# Shaping a minibinder against a CesT family chaperone

The starting design is a helical minibinder of 73 residues, resting against a mostly helical surface of its target, a CesT family type III secretion chaperone from Candidatus Competibacteraceae. All structures and outcomes here are computed predictions, not measurements.

Target sequence: MHFNEAMQQLADRIGFDGLRPDPRGEYSLVFDDDLKVRCAPIGKSLLLRGSIGPRATHPPQAEDQLKKLLRHSLATMKDHPEIVSLDPAGDEFILHRTLALEDARIDDLEQALGDYLNRLEYWRRLCGGTARREPALPLLFP

Starting binder sequence: MNENLSPRQRASIEWLVEEQRDLFRTFSRAELEAAIDIFLRIFGAVYPDEGVAATEEDIRADFRRRVAEALAR

The binder's first three helices cover a hydrophobic strip formed by target Leu66, Leu69, Leu70, Leu74 and Met77. Around it, binder side chains make polar contacts with target Glu63, Arg71 and Lys78. Each design is compared with the baseline, the best design so far.

## Design 1: E19L

Binder Glu19, in helix 1, forms a salt bridge with target Arg71. What's the binding verdict on replacing it with leucine?

Prediction: Unfavorable, with much weaker binding. The binder can no longer be placed reliably on the target, so its contacts are uncertain. Losing the charge that pairs with Arg71 is a plausible cause.

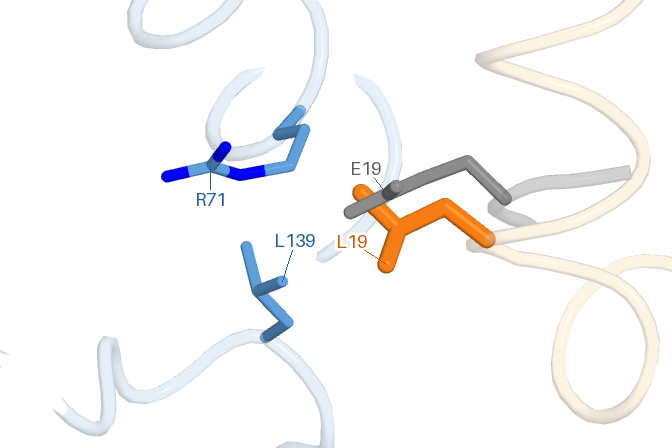
Close-up of E19L with target Arg71 and Leu139, showing the old side chain in gray, the new one in orange and target residues in blue. Dashes in these pictures mark polar contacts in a single prediction; the text counts only contacts that most of the models share.

## Design 2: E19D

Aspartate replaces binder Glu19, the partner of target Arg71. Is this variant a stronger or weaker binder than the baseline?

Prediction: Much stronger, and E19D is carried forward. Asp19 keeps the salt bridge. Binder Ala35 gains contact with target Leu74, although binder Arg41 and Phe43 lose their links to target Leu86 and Leu70, respectively. The shorter acid may hold Arg71 with less flexibility to give up.

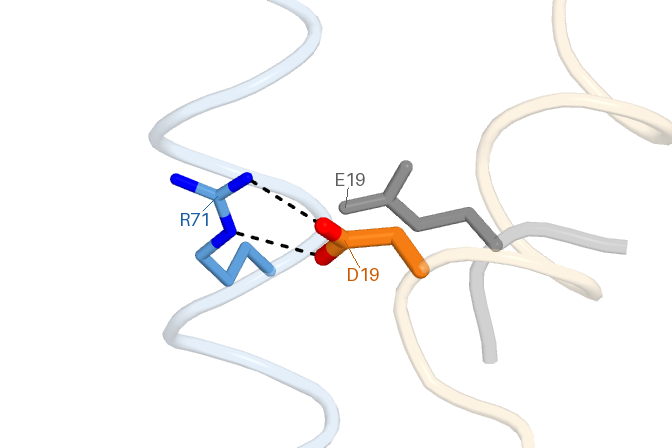
Close-up of E19D with target Arg71.

## Design 3: Y47L

Binder Tyr47, in the loop after helix 3, hydrogen-bonds to target Glu63 and rests on Leu66. What does leucine here do to the strength of the complex?

Prediction: Weakens it. Leu47 has no lasting contact with the target, and gains elsewhere do not compensate. The site probably needs tyrosine's reach and hydroxyl group.

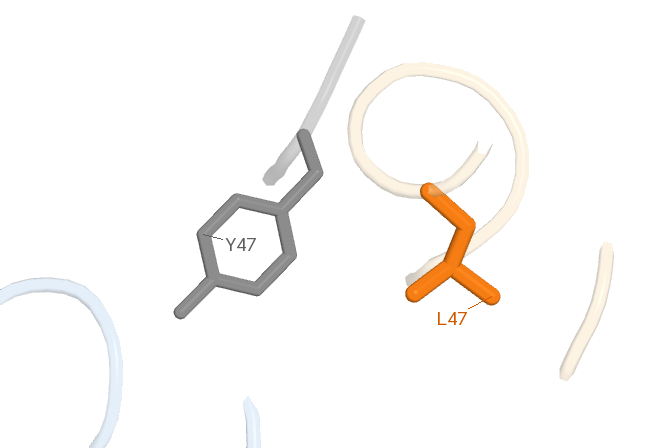
Close-up of Y47L, with the previous binder overlaid on the new pose.

## Design 4: F39L

Binder Phe39, in helix 3, lies against target Leu70. What's the verdict on a leucine replacement?

Prediction: Unfavorable, with far weaker binding. Leu39 still touches target Leu70, but binder Ala35 parts from target Leu74. The broad ring may fill this space in a way that also seats the helix.

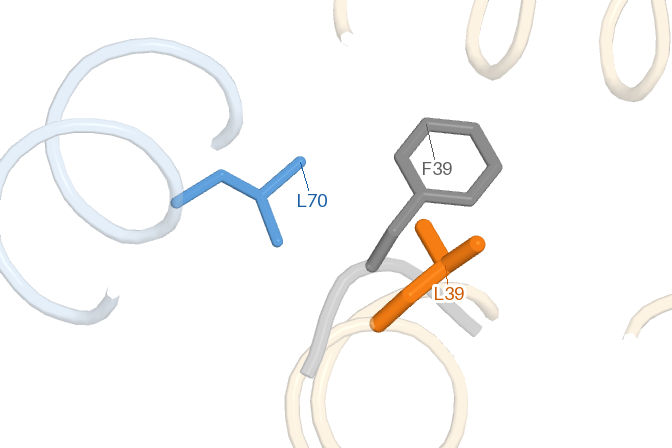
Close-up of F39L with target Leu70.

## Design 5: F39I

Isoleucine takes the place of binder Phe39, beside target Leu70. Does this variant bind more strongly or more weakly than the baseline?

Prediction: Far more weakly. Ile39 reaches target Leu70 and Leu74, but binder Ala35 and Ile38 lose touch with Leu74. As with leucine, a smaller aliphatic side chain seems unable to stand in for the ring.

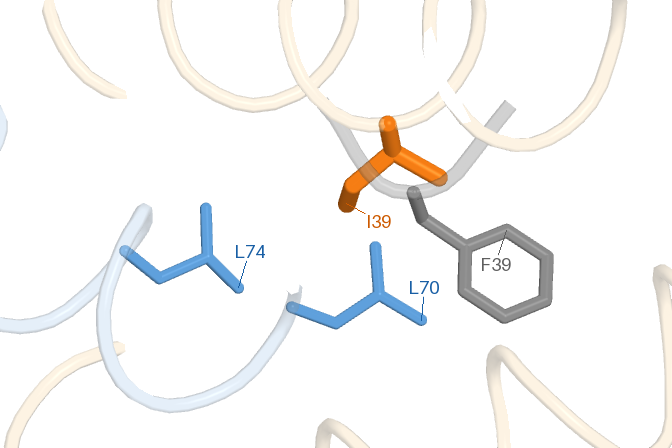
Close-up of F39I with target Leu70 and Leu74.

## Design 6: W15E

In the baseline, binder Trp15 of helix 1 leans on target Lys67 and Arg71. How does glutamate here affect the strength of the complex?

Prediction: Weakens it greatly. Glu15 forms a salt bridge with Lys67 but misses Arg71, and packing shifts along the hydrophobic strip. An exposed charge pair is probably worth less than a large ring covering these long, basic side chains.

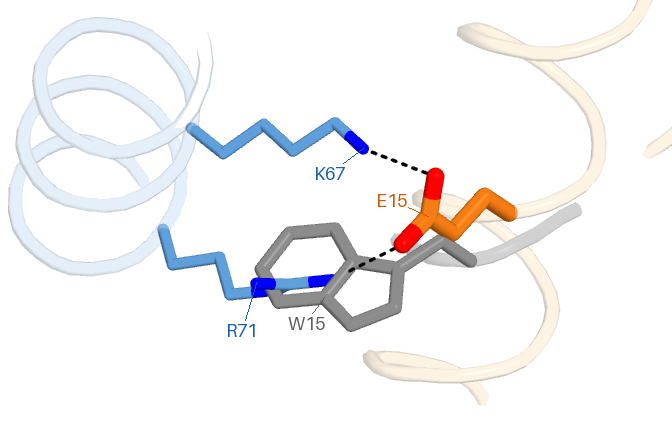
Close-up of W15E with target Lys67 and Arg71.

## Design 7: V46L

Binder Val46, at the end of helix 3, nestles among target Ala62, Leu66 and Phe93. What's the binding verdict on leucine?

Prediction: Indifferent, with no real change, so valine stays. Leu46 trades target Ala62 for Gln65 and keeps the other contacts, while binder Tyr47 comes away from target Leu66. The extra bulk appears only to redistribute the packing.

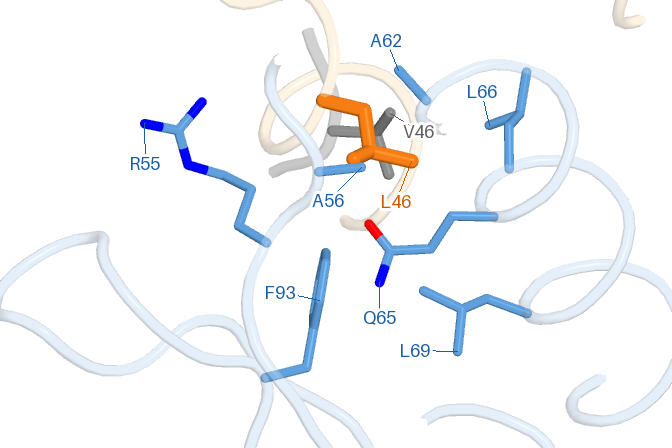
Close-up of V46L with target residues including Ala62, Gln65, Leu66 and Phe93.

## Design 8: I38V

Binder Ile38, in helix 3, meets target Ser73, Leu74 and Met77. Is the valine variant a stronger or weaker binder than the baseline?

Prediction: Weaker. Val38 retains only Leu74, which binder Ala35 no longer touches. Valine is probably too short to span this patch.

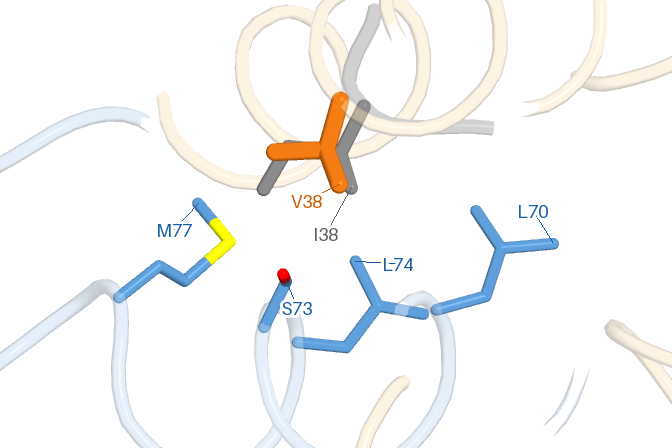
Close-up of I38V with target Leu70, Ser73, Leu74 and Met77.

## Design 9: I42F

Binder Ile42, in helix 3, sits against target Leu69 and Leu70. What does phenylalanine here do to the strength of the complex?

Prediction: Weakens it sharply. Phe42 keeps those contacts and adds target Val84, but binder Phe39 loses target Leu70 and binder Ala35 loses target Leu74. The ring may wedge its neighbors away from the surface.

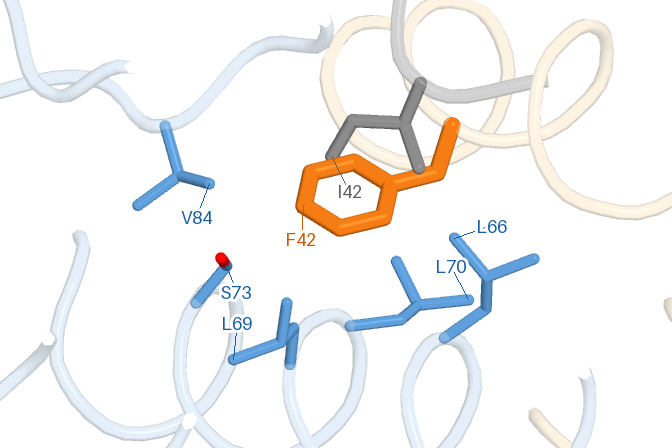
Close-up of I42F with target Leu66, Leu69, Leu70, Ser73 and Val84.

## Design 10: I42Y

Tyrosine replaces binder Ile42, which touches target Leu69 and Leu70. What's the verdict?

Prediction: Unfavorable, with weaker binding. Tyr42 also reaches target Val84 and Phe93 and hydrogen-bonds to Ser73. However, binder Ala35 loses target Leu74, and binder Thr26 loses its backbone hydrogen bond to target Lys78. A ring again seems too bulky, though the hydroxyl may soften the penalty.

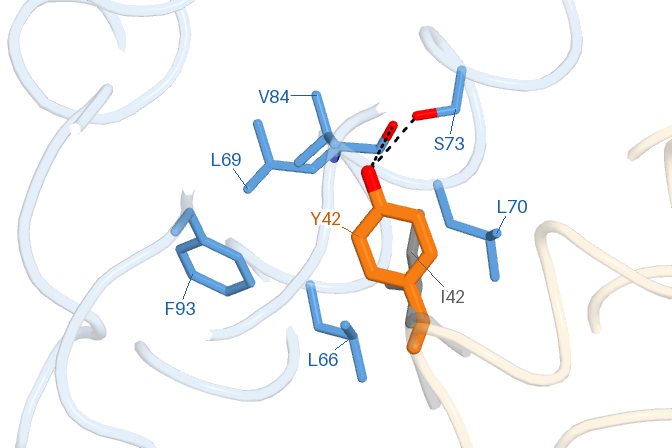
Close-up of I42Y with target residues including Leu69, Leu70, Ser73, Val84 and Phe93.

## Design 11: R66V

Binder Arg66, in helix 4, has no persistent contact with the target. Does valine here make a stronger or weaker binder than the baseline?

Prediction: Stronger, so R66V joins E19D in the baseline. Val66 has no regular target partner either. Elsewhere, binder Arg8 gains a salt bridge with target Glu63 and binder Asp19 settles against target Arg71, while binder Thr26 loses its backbone hydrogen bond to target Lys78. The effect is presumably indirect, and the contacts do not show how it arises.

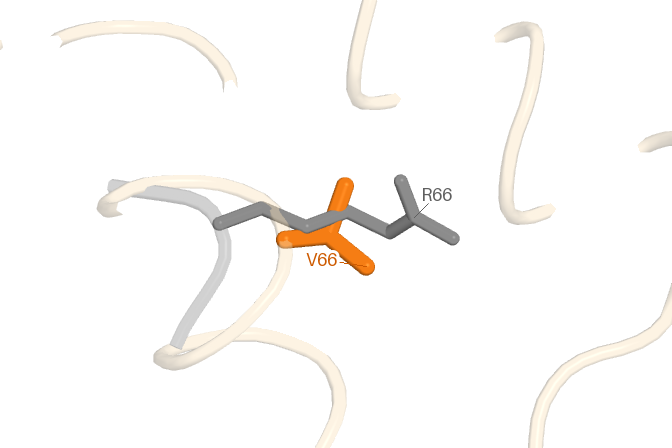
Close-up of R66V.

## Design 12: E31Y

Binder Glu31, in helix 3, lies along target Lys78 and forms a salt bridge with it. What does tyrosine do to the strength of the complex?

Prediction: Nothing notable, and glutamate stays. Tyr31 rests on target Met77 and Lys78, and binder Ile38 picks up target Ser73. The added packing may offset the lost charge pair.

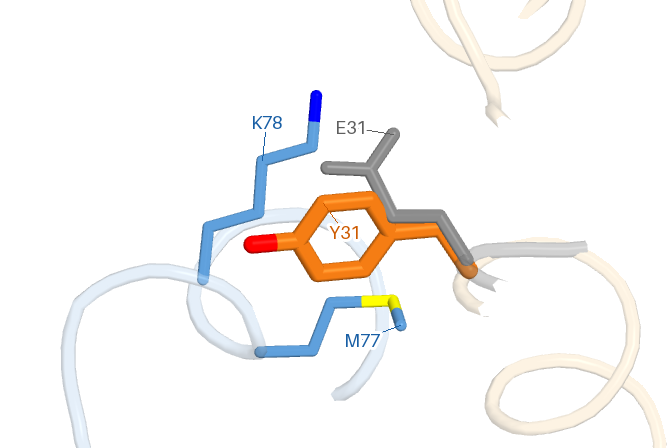
Close-up of E31Y with target Met77 and Lys78.

## Design 13: F27Y

Binder Phe27, in the loop between helices 2 and 3, covers target Met77 and Lys78. What's the binding verdict on tyrosine?

Prediction: Indifferent, so the baseline stands. Tyr27 keeps the same partners, with some packing lost at binder Asp19 and Ala35. The ring likely does the work, and the hydroxyl adds little.

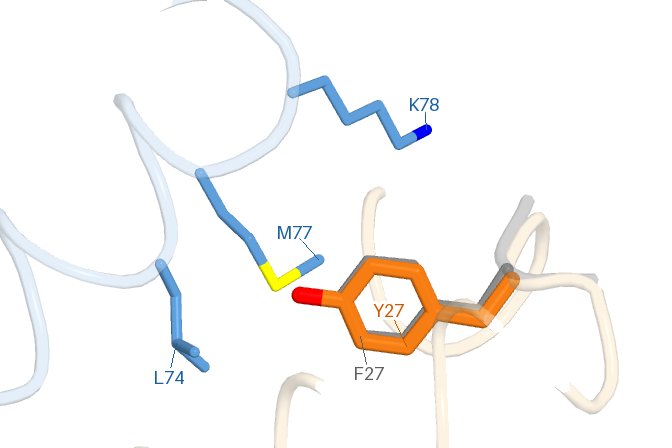
Close-up of F27Y with target Leu74, Met77 and Lys78.

## Design 14: L16F

Binder Leu16, in helix 1, touches target Leu70 and Leu74. Is the phenylalanine variant a stronger or weaker binder than the baseline?

Prediction: Weaker. Phe16 keeps both partners, and other binder residues gain contact with them. Yet binder Arg8, Trp15 and Phe27 lose target Glu63, Arg71 and Lys78, respectively. Extra bulk at the center may shift the binder off the charged rim.

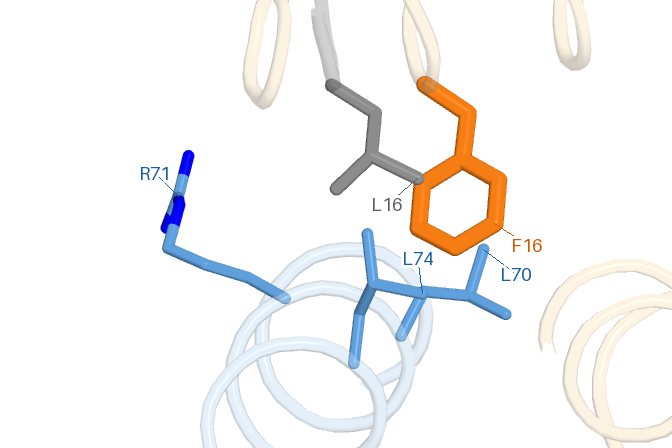
Close-up of L16F with target Leu70, Arg71 and Leu74.

## Design 15: V46L

With R66V in the baseline, binder Val46 still contacts target Ala62, Leu66 and Phe93. What does leucine do to the strength of this complex?

Prediction: Weakens it greatly. Leu46 finds no stable hold on the target. Binder Arg8 loses its salt bridge with target Glu63, and binder Arg41 switches its hydrogen bonding from target Val84 to Leu86. Since the same replacement is neutral in design 7, leucine may be a marginal fit that depends on how the binder sits.

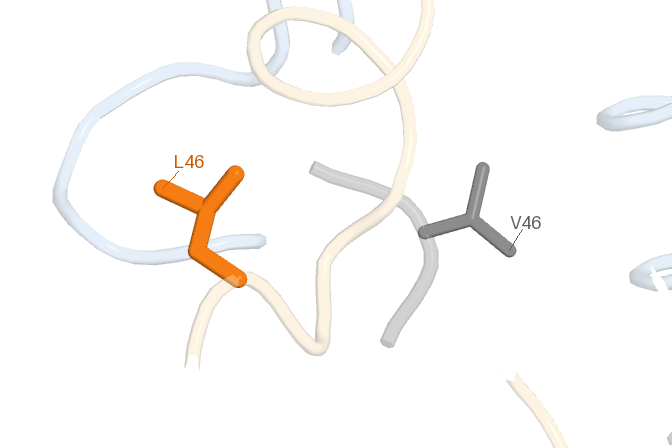
Close-up of V46L, with the previous binder overlaid on the new pose.

## Design 16: I38M

In the baseline, binder Ile38 touches target Leu74 and Met77. What's the verdict on methionine?

Prediction: Indifferent, with no real change in binding, so isoleucine stays. Met38 keeps target Leu74 and exchanges Met77 for Leu70 and Ser73. Unlike valine, methionine seems large enough to fill the site.

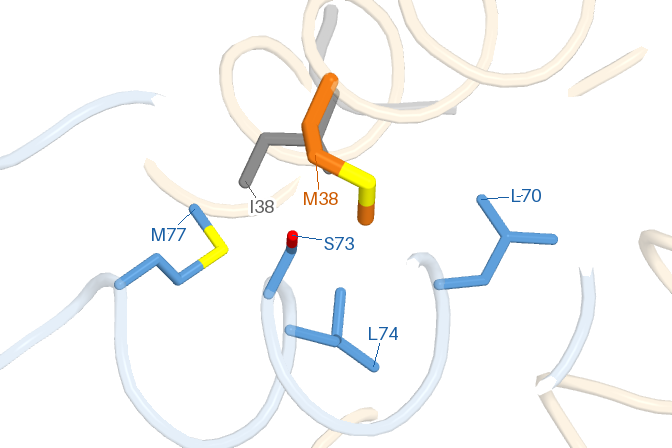
Close-up of I38M with target Leu70, Ser73, Leu74 and Met77.

## What does this target want from a binder?

The best design carries E19D and R66V. Its modelled interface is confident, and it is predicted to bind much more strongly than the starting design.

Final binder sequence: MNENLSPRQRASIEWLVEDQRDLFRTFSRAELEAAIDIFLRIFGAVYPDEGVAATEEDIRADFRRVVAEALAR

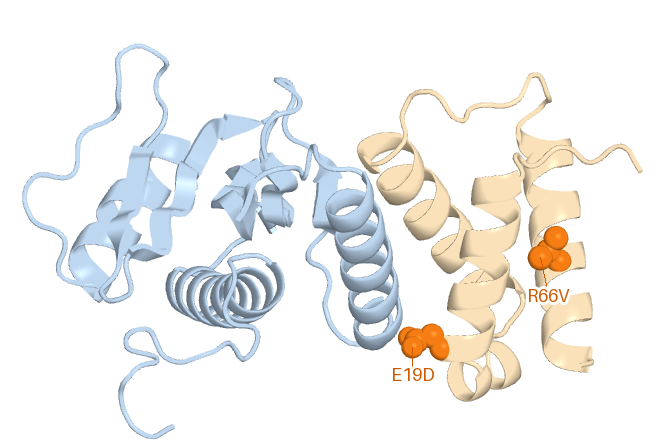
The whole final complex, with the target in pale blue, the binder in pale orange and the E19D and R66V side chains as orange spheres.

The predictions favor closely fitted hydrophobic side chains over the target's leucine strip. Binder Leu16, Leu23, Phe24, Ala35, Ile38, Phe39 and Ile42 cover the area around target Leu70 and Leu74, while binder Phe43 and Val46 cover target Leu66. Among the residues tried, binder position 39 prefers an aromatic ring, 38 takes isoleucine or methionine, and 16, 42 and 46 do best with their original aliphatic side chains.

At the rim, they favor an acid at binder position 19, especially aspartate, facing target Arg71. They also favor binder Trp15 across target Lys67 and Arg71, and binder Tyr47 reaching target Glu63. Near target Met77 and Lys78 there is more latitude, as binder positions 27 and 31 each accept tyrosine. Away from the interface, valine is favored over arginine at binder position 66.

The changes to avoid in the binder, by these predictions, are removing the charge at 19, giving up the rings at 15, 39 or 47, shortening 38, and enlarging 16, 42 or 46. A side chain that gains contacts of its own can still lower predicted binding when its neighbors lose theirs.